User: The target is a LUD domain-containing protein from Flavobacteriales: MSFWKNLFNSKKEPRDEKSQSPFMPKKKDPVEIAFAHNFTEKGGRFLFTESKKDSKKFFKKILEENNFKKSDVFTLDQEISMFFEIDFTEELFILKKKKIAFIKCEFLIANTGGILISSNQIKNLNLSQLPEYIIVEAKINQFANDVSEGMSKIKAFYSKNLPSNITTLNAKNNDKESDFLSHGNSSKNIYLLLQ

The starting design is a 78-residue minibinder: MDENLKKLMKGFDDLGKEGQKLAIRAFSLIQWFMTYDIKLKYAPENFAELSLEEKVKVVEKAEKELKEFQEKLEKENQ

Computed backbone of the complex, before any changes:
Amino acid sequence: MSFWKNLFNSKKEPRDEKSQSPFMPKKKDPVEIAFAHNFTEKGGRFLFTESKKDSKKFFKKILEENNFKKSDVFTLDQEISMFFEIDFTEELFILKKKKIAFIKCEFLIANTGGILISSNQIKNLNLSQLPEYIIVEAKINQFANDVSEGMSKIKAFYSKNLPSNITTLNAKNNDKESDFLSHGNSSKNIYLLLQ
Amino acid sequence: MDENLKKLMKGFDDLGKEGQKLAIRAFSLIQWFMTYDIKLKYAPENFAELSLEEKVKVVEKAEKELKEFQEKLEKENQ
Repeated sequence: MSFWKNLFNSKKEPRDEKSQSPFMPKKKDPVEIAFAHNFTEKGGRFLFTESKKDSKKFFKKILEENNFKKSDVFTLDQEISMFFEIDFTEELFILKKKKIAFIKCEFLIANTGGILISSNQIKNLNLSQLPEYIIVEAKINQFANDVSEGMSKIKAFYSKNLPSNITTLNAKNNDKESDFLSHGNSSKNIYLLLQ
Repeated sequence: MDENLKKLMKGFDDLGKEGQKLAIRAFSLIQWFMTYDIKLKYAPENFAELSLEEKVKVVEKAEKELKEFQEKLEKENQ
């Protein structure tokens, strides 16, 4: 109680305010822009989609750019498997032959450009069992300022059925080579489809 | 979102580094237009089919519109 009494008994001069009028944007970038900058700075690539038709177009473009076939792709999401007509499998000896995974995510983390994922997307796998290339499908409402906000949103959304193994997936440049020592490394070649 | 901003959003399917940099500029532009609730005066119907160089010119014109609005708004609020 004495904290509140002291607060009310002392009138502080207003600090130098951030001069923000209702007609001017904040100087700080919006969460979406901050993510895009940090994600692409790390080597991530993104495409906007307005429809599932656009998603199929971009999926083909990603495969062609890397000389991948549909048979080189796997997913752990039944909706993605059905729509893109790609293998749905967790079998490790099959996954070793796969070149690219196609998954969803929990949240896009603006301050780092990282992508928060959990057992909801990668099931019983860890990052070292994923291929070097990953396509992530995300919605424009899946941004968070930081991991703390992302974790709070996960807890609020799933409440009773919290996912396990919450971790961060990070983009990397093609020019950086440490792939032999990258077991358990979270850095991948990431293509992000935003819808 | 106004129709000209939608044309810009549709136009970025380049996976090259320079295309990605331009997409970030355009995305930032679109967010500011939406924040201010203002309309972009022009975007060509064939924006998605333009060369990267031509897309840069369109984005630069839109960025100029935004800067002019921001400058006008600051003067009016002084």

Where do they meet?

Model: All structures and outcomes here are computed predictions, not measurements. The binder's second helix lies against a target helix bearing I33, A36 and T40, and a target strand bearing F46 and F48. Binder M9, in the first helix, also touches target F48, while the connecting loop sets binder L15 among target L47, I62 and Y191. Each mutant is built on and compared with the reference, the best design so far.

User: What does F12N do?

Model: It outperforms the start in silico by a wide margin and becomes the reference. In the binder's loop, phenylalanine only grazes target L47, whereas asparagine rests against target F48. Binder M1 and M9 also gain contacts with target E50 and T49, respectively. A bulky hydrophobic ring with little to bury against probably suits this loop poorly.

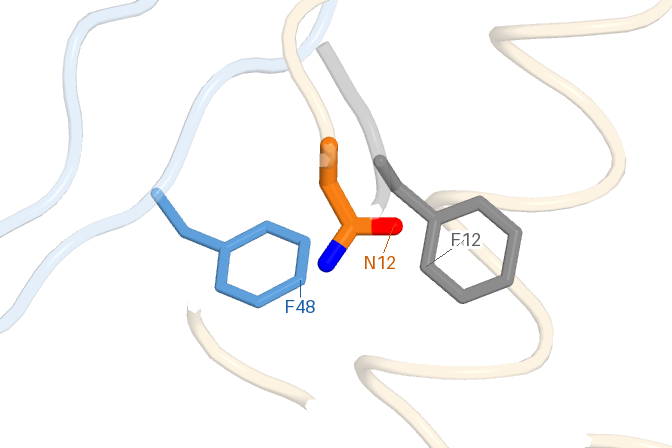
F12N beside target F48, with the old side chain gray, the new one orange and the target blue. Only one of the repeated predictions is pictured each time, with dashes for its possible hydrogen bonds; the discussion ignores those that don't recur across predictions.

User: And A26I with T35R?

Model: The calculation favors this mutant, making it the reference. Both changes are in the second helix. Isoleucine settles against target F48, which alanine hardly reaches. Threonine only skims the target, while arginine meets target P30 and forms a salt bridge with E32. Hydrophobic packing, charge pairing or both could account for the gain.

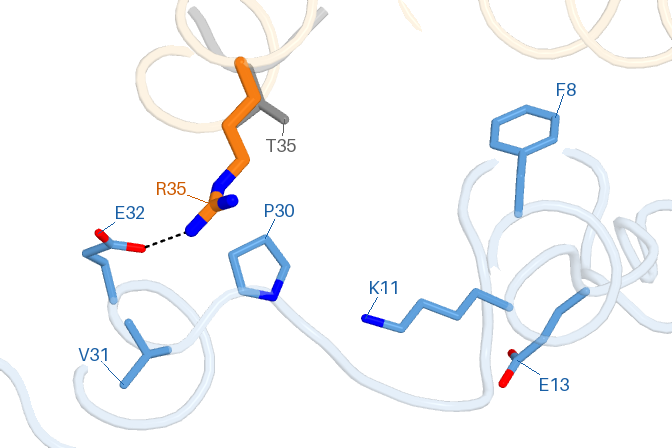
T35R with target F8, K11, E13, P30 and E32.

User: What about K10E, I24V and Q31V together?

Model: The predicted effect is positive, and all three enter the reference. K10E, in the first helix, gives up a salt bridge to target D54. In the second helix, V24 keeps isoleucine's contacts with target A36, T40 and F46 and adds H37. Binder V31 retains target E32 and I33 and gains F8 and P30. Compact nonpolar side chains may fit this face well, though no single change can take the credit.

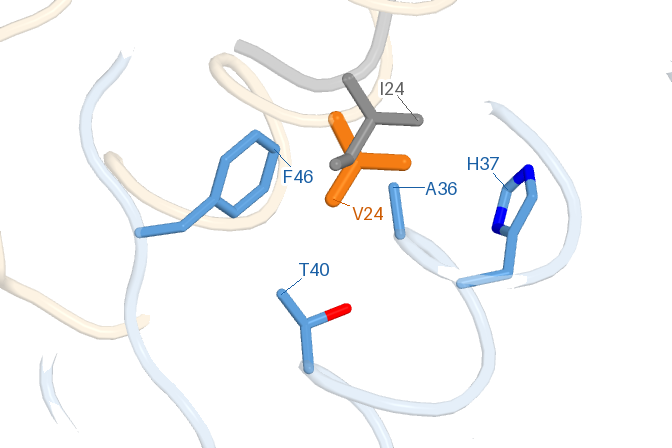
I24V among target A36, H37, T40 and F46.

User: How does R35S fare?

Model: It is predicted to be neutral, so the reference stays. Arginine forms salt bridges with target E13 and E32, while serine merely brushes target F8. Those bridges may be worth little, perhaps because arginine also sits near the like charge of target K11.

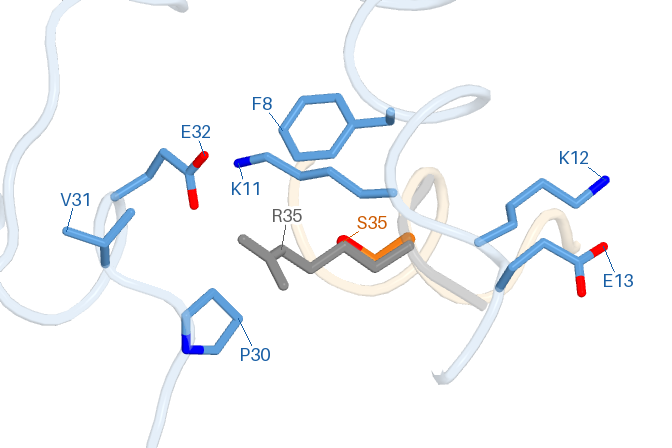
R35S with target F8, K11, E13 and E32.

User: What happens with N12R?

Model: This mutant underperforms in silico and is set aside. Arginine preserves the loop's hydrogen bond to the backbone of target F48 and also reaches F58. However, binder L15 loses target Y191, and binder V24 loses target F46. Accommodating the long side chain may disturb packing nearby.

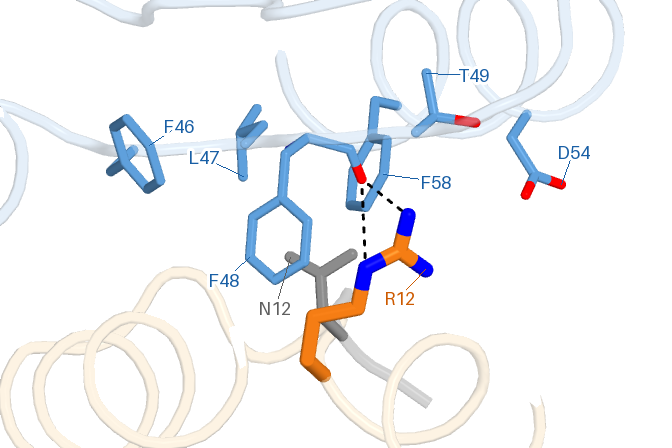
N12R with target L47, F48, D54 and F58.

User: And the combination of D13N, S28R and D37T?

Model: The calculation has no real preference, and the reference stands. In the loop, N13 makes a backbone hydrogen bond to target K61, which aspartate scarcely touches. Helical R28 keeps serine's contact with target I33 and pairs with target D29, while D37T removes a salt bridge to target K12. Gains and losses may cancel, or each may matter little.

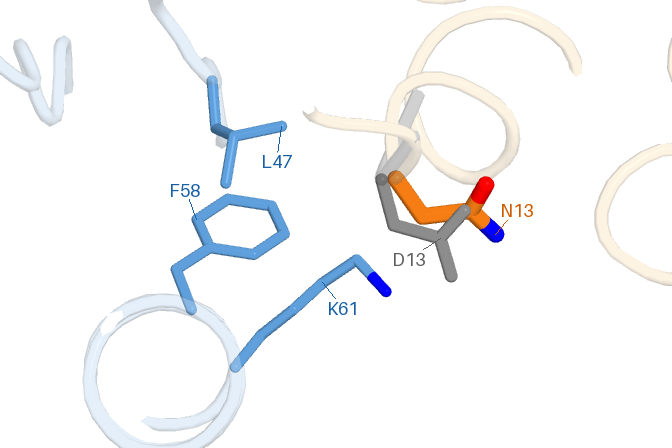
D13N near target L47, F58 and K61.

User: What do K6N and R35D do?

Model: Their predicted effect is neutral, and neither is kept. K6N removes a faint contact between the first helix and target E50. Binder D35 trades arginine's acidic partners for a salt bridge with target K27. With both charges available nearby, this position seems able to find a partner either way.

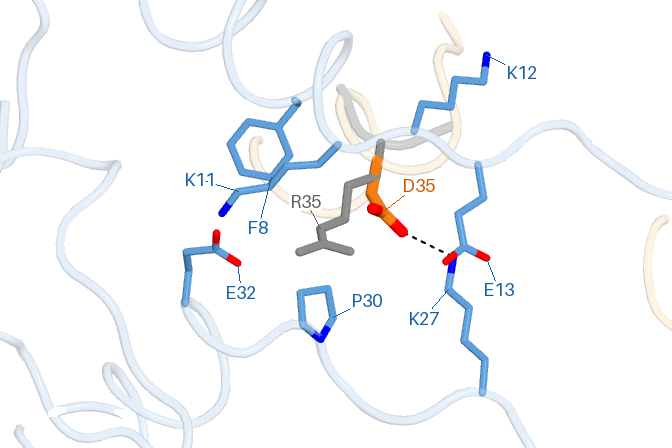
R35D with target K11, E13, K27 and E32.

User: How about N77T?

Model: It ties with the reference in silico and is not adopted. At this third-helix position, asparagine grazes target R15 and D16, and threonine grazes target M24, so little interface appears to be at stake.

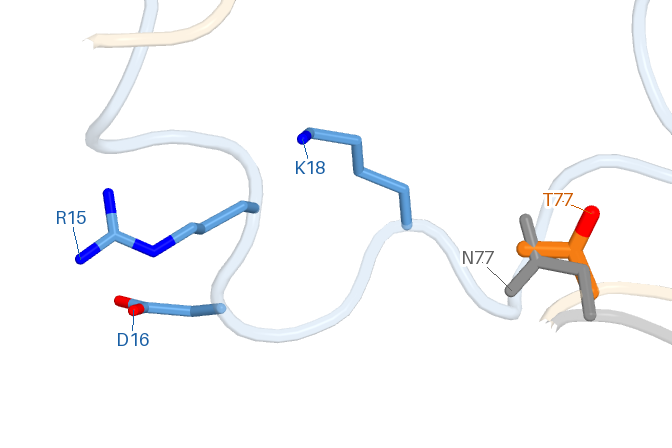
N77T with target R15, D16 and K18.

User: What comes of N12G with Q78N?

Model: The pair is neither favored nor disfavored, leaving the reference unchanged. Glycine lacks asparagine's hydrogen bond to target F48 and only lightly touches L47 and F48. The binder's last residue has no lasting contact in either form. The hydrogen bond thus looks dispensable, which suggests that F12N helps mainly by removing phenylalanine.

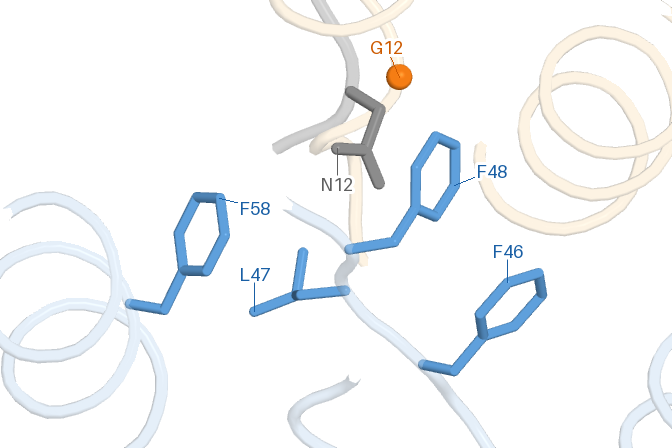
N12G beside target F46, L47, F48 and F58.

User: And D37G alone?

Model: A neutral effect is predicted, so the reference keeps D37. This loop aspartate forms a salt bridge with target K12, whereas glycine has no stable partner. The bridge apparently contributes little, as is common for charge pairs exposed to water.

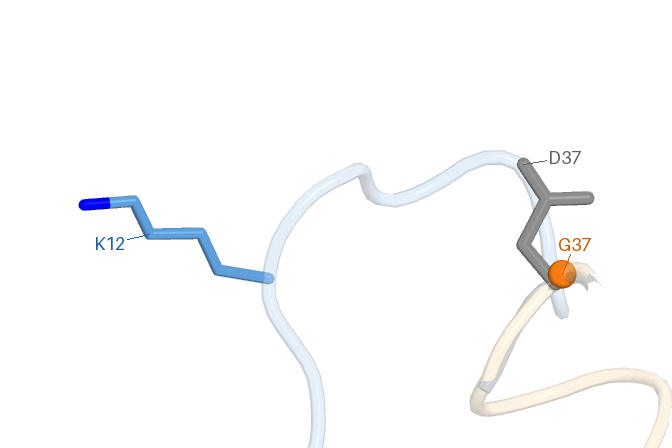
D37G beside target K12.

User: What about M9R with W32Y?

Model: The calculation disfavors this mutant, and it is dropped. Binder M9 lies against target W4, F48, T49 and E50. Arginine gains a salt bridge to E50 but loses W4 and T49. In the second helix, Y32 retains tryptophan's contacts with target P30 and I33 but not E13. Binder N12 and L15 also lose target F48 and I62, respectively. Since the E13 contact vanishes in neutral mutants too, M9R is the likelier cause, though it is not tested alone.

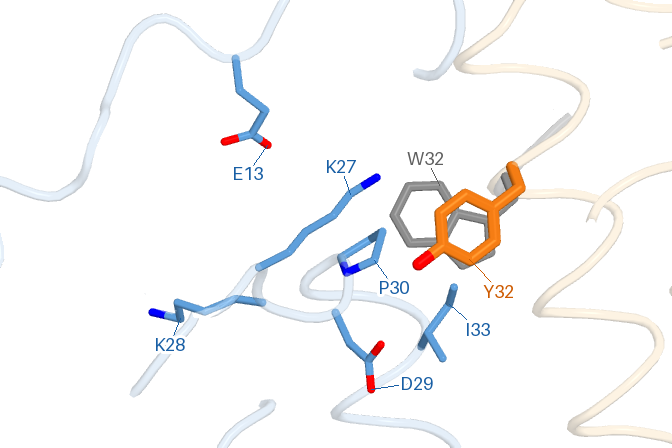
W32Y with target E13, P30 and I33.

User: How do M1Y, M9Y and V24N fare together?

Model: They are predicted to be deleterious, so none is kept. Both binder methionines touch target W4, and neither tyrosine does, although Y9 hydrogen-bonds to target E50. Binder N24 hydrogen-bonds to target T40 and the H37 backbone, but puts a polar amide against A36 and F46, where valine offers a nonpolar surface. Binder N12 and I26 also lose target F48. The new bonds may not repay the lost packing, but the individual effects cannot be separated.

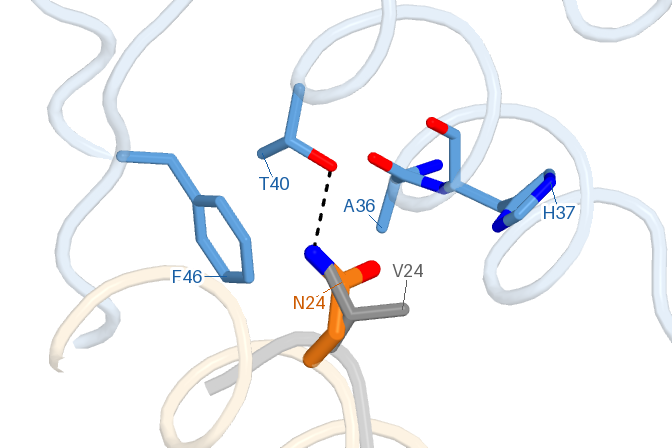
V24N among target A36, H37, T40 and F46.

User: What is the effect of R35E with Y36D?

Model: This mutant is about level with the reference in silico and does not replace it. Binder E35 pairs with target K11 but sits near the like charge of target E32, reversing arginine's situation. Binder D36 loses tyrosine's contact with target E13 and its backbone hydrogen bond to R15. This end of the second helix seems permissive.

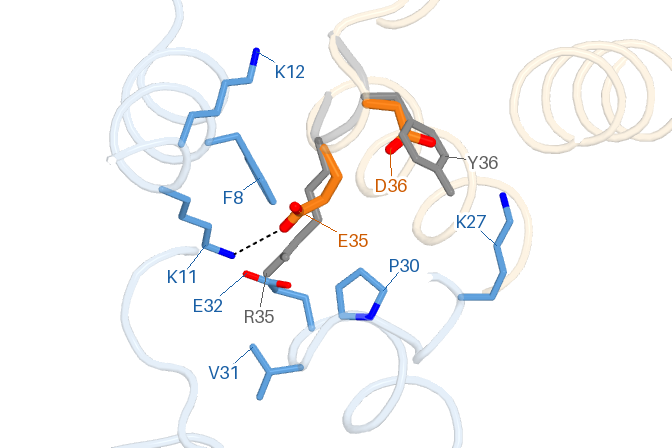
R35E and Y36D with target F8, K11, K27 and E32.

User: And N12H with D37N?

Model: The calculation finds little difference, so the reference holds. Like asparagine, histidine hydrogen-bonds to the backbone of target F48, and it also leans on L47 and F58. D37N gives up the salt bridge to target K12. Position 12 appears to tolerate a ring that is smaller and more polar than phenylalanine's.

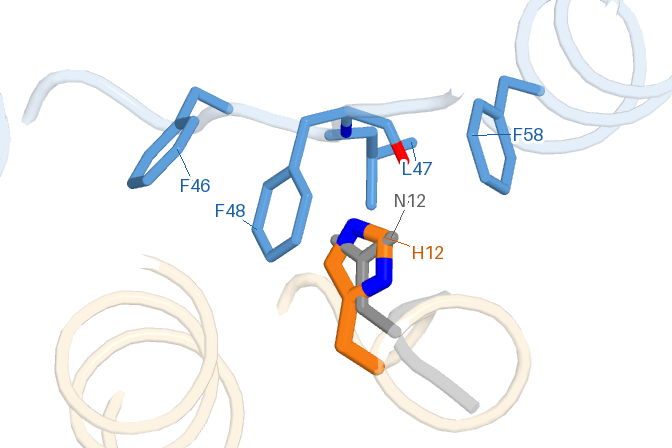
N12H beside target F46, L47, F48 and F58.

User: What do F27K and R35W do?

Model: The predicted effect is strongly negative, and the mutant is discarded. From the second helix, F27 nestles among target W4, E32, A36, F46, F48, I140 and L194. Lysine only skims the last three, and binder W35 holds none of arginine's contacts. The binder shifts, and its M1, M9 and I30 all lose target W4. Because position 35 tolerates several other side chains, the likely cause is replacing a ring with a charge in a hydrophobic pocket, though tryptophan may contribute.

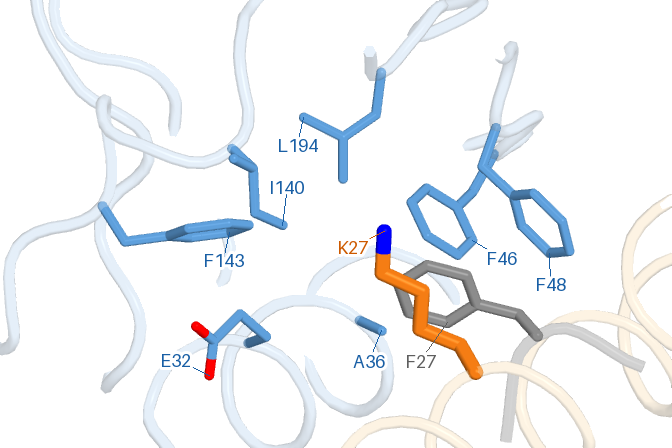
F27K among target A36, F46, F48, I140 and L194.

User: Which design is best overall?

Model: The reference carrying K10E, F12N, I24V, A26I, Q31V and T35R, which far outperforms the start in silico and has a confidently predicted interface: MDENLKKLMEGNDDLGKEGQKLAVRIFSLIVWFMRYDIKLKYAPENFAELSLEEKVKVVEKAEKELKEFQEKLEKENQ

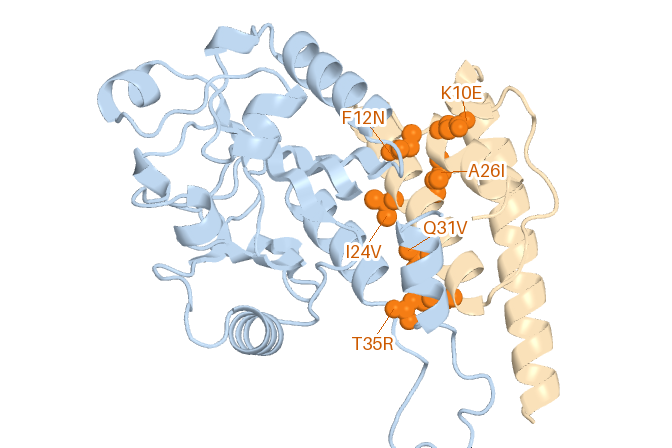
The final complex, with the target pale blue, the binder pale orange and side chains that differ from the start as orange spheres.

User: What does this target want from a binder?

Model: The predictions favor a nonpolar face on the second helix. Aromatic F27 fills the pocket lined by target F46, F48, I140 and L194, flanked by aliphatic side chains at binder positions 24, 26 and 31. Binder M1, M9, I30 and M34 gather around target W4. Along the target strand, binder L15 supplies hydrophobic packing and binder Q20 a hydrogen bond to the F46 backbone, though neither is varied here.

At binder position 12, the calculation favors asparagine over phenylalanine or arginine, and glycine and histidine appear acceptable. Positions 35 to 37 and the C-terminus are forgiving, and rearranging peripheral salt bridges makes little predicted difference. Judging from the combined mutants, the things to avoid are a charge at position 27 and trading the nonpolar packing at positions 1, 9 and 24 for polar contacts.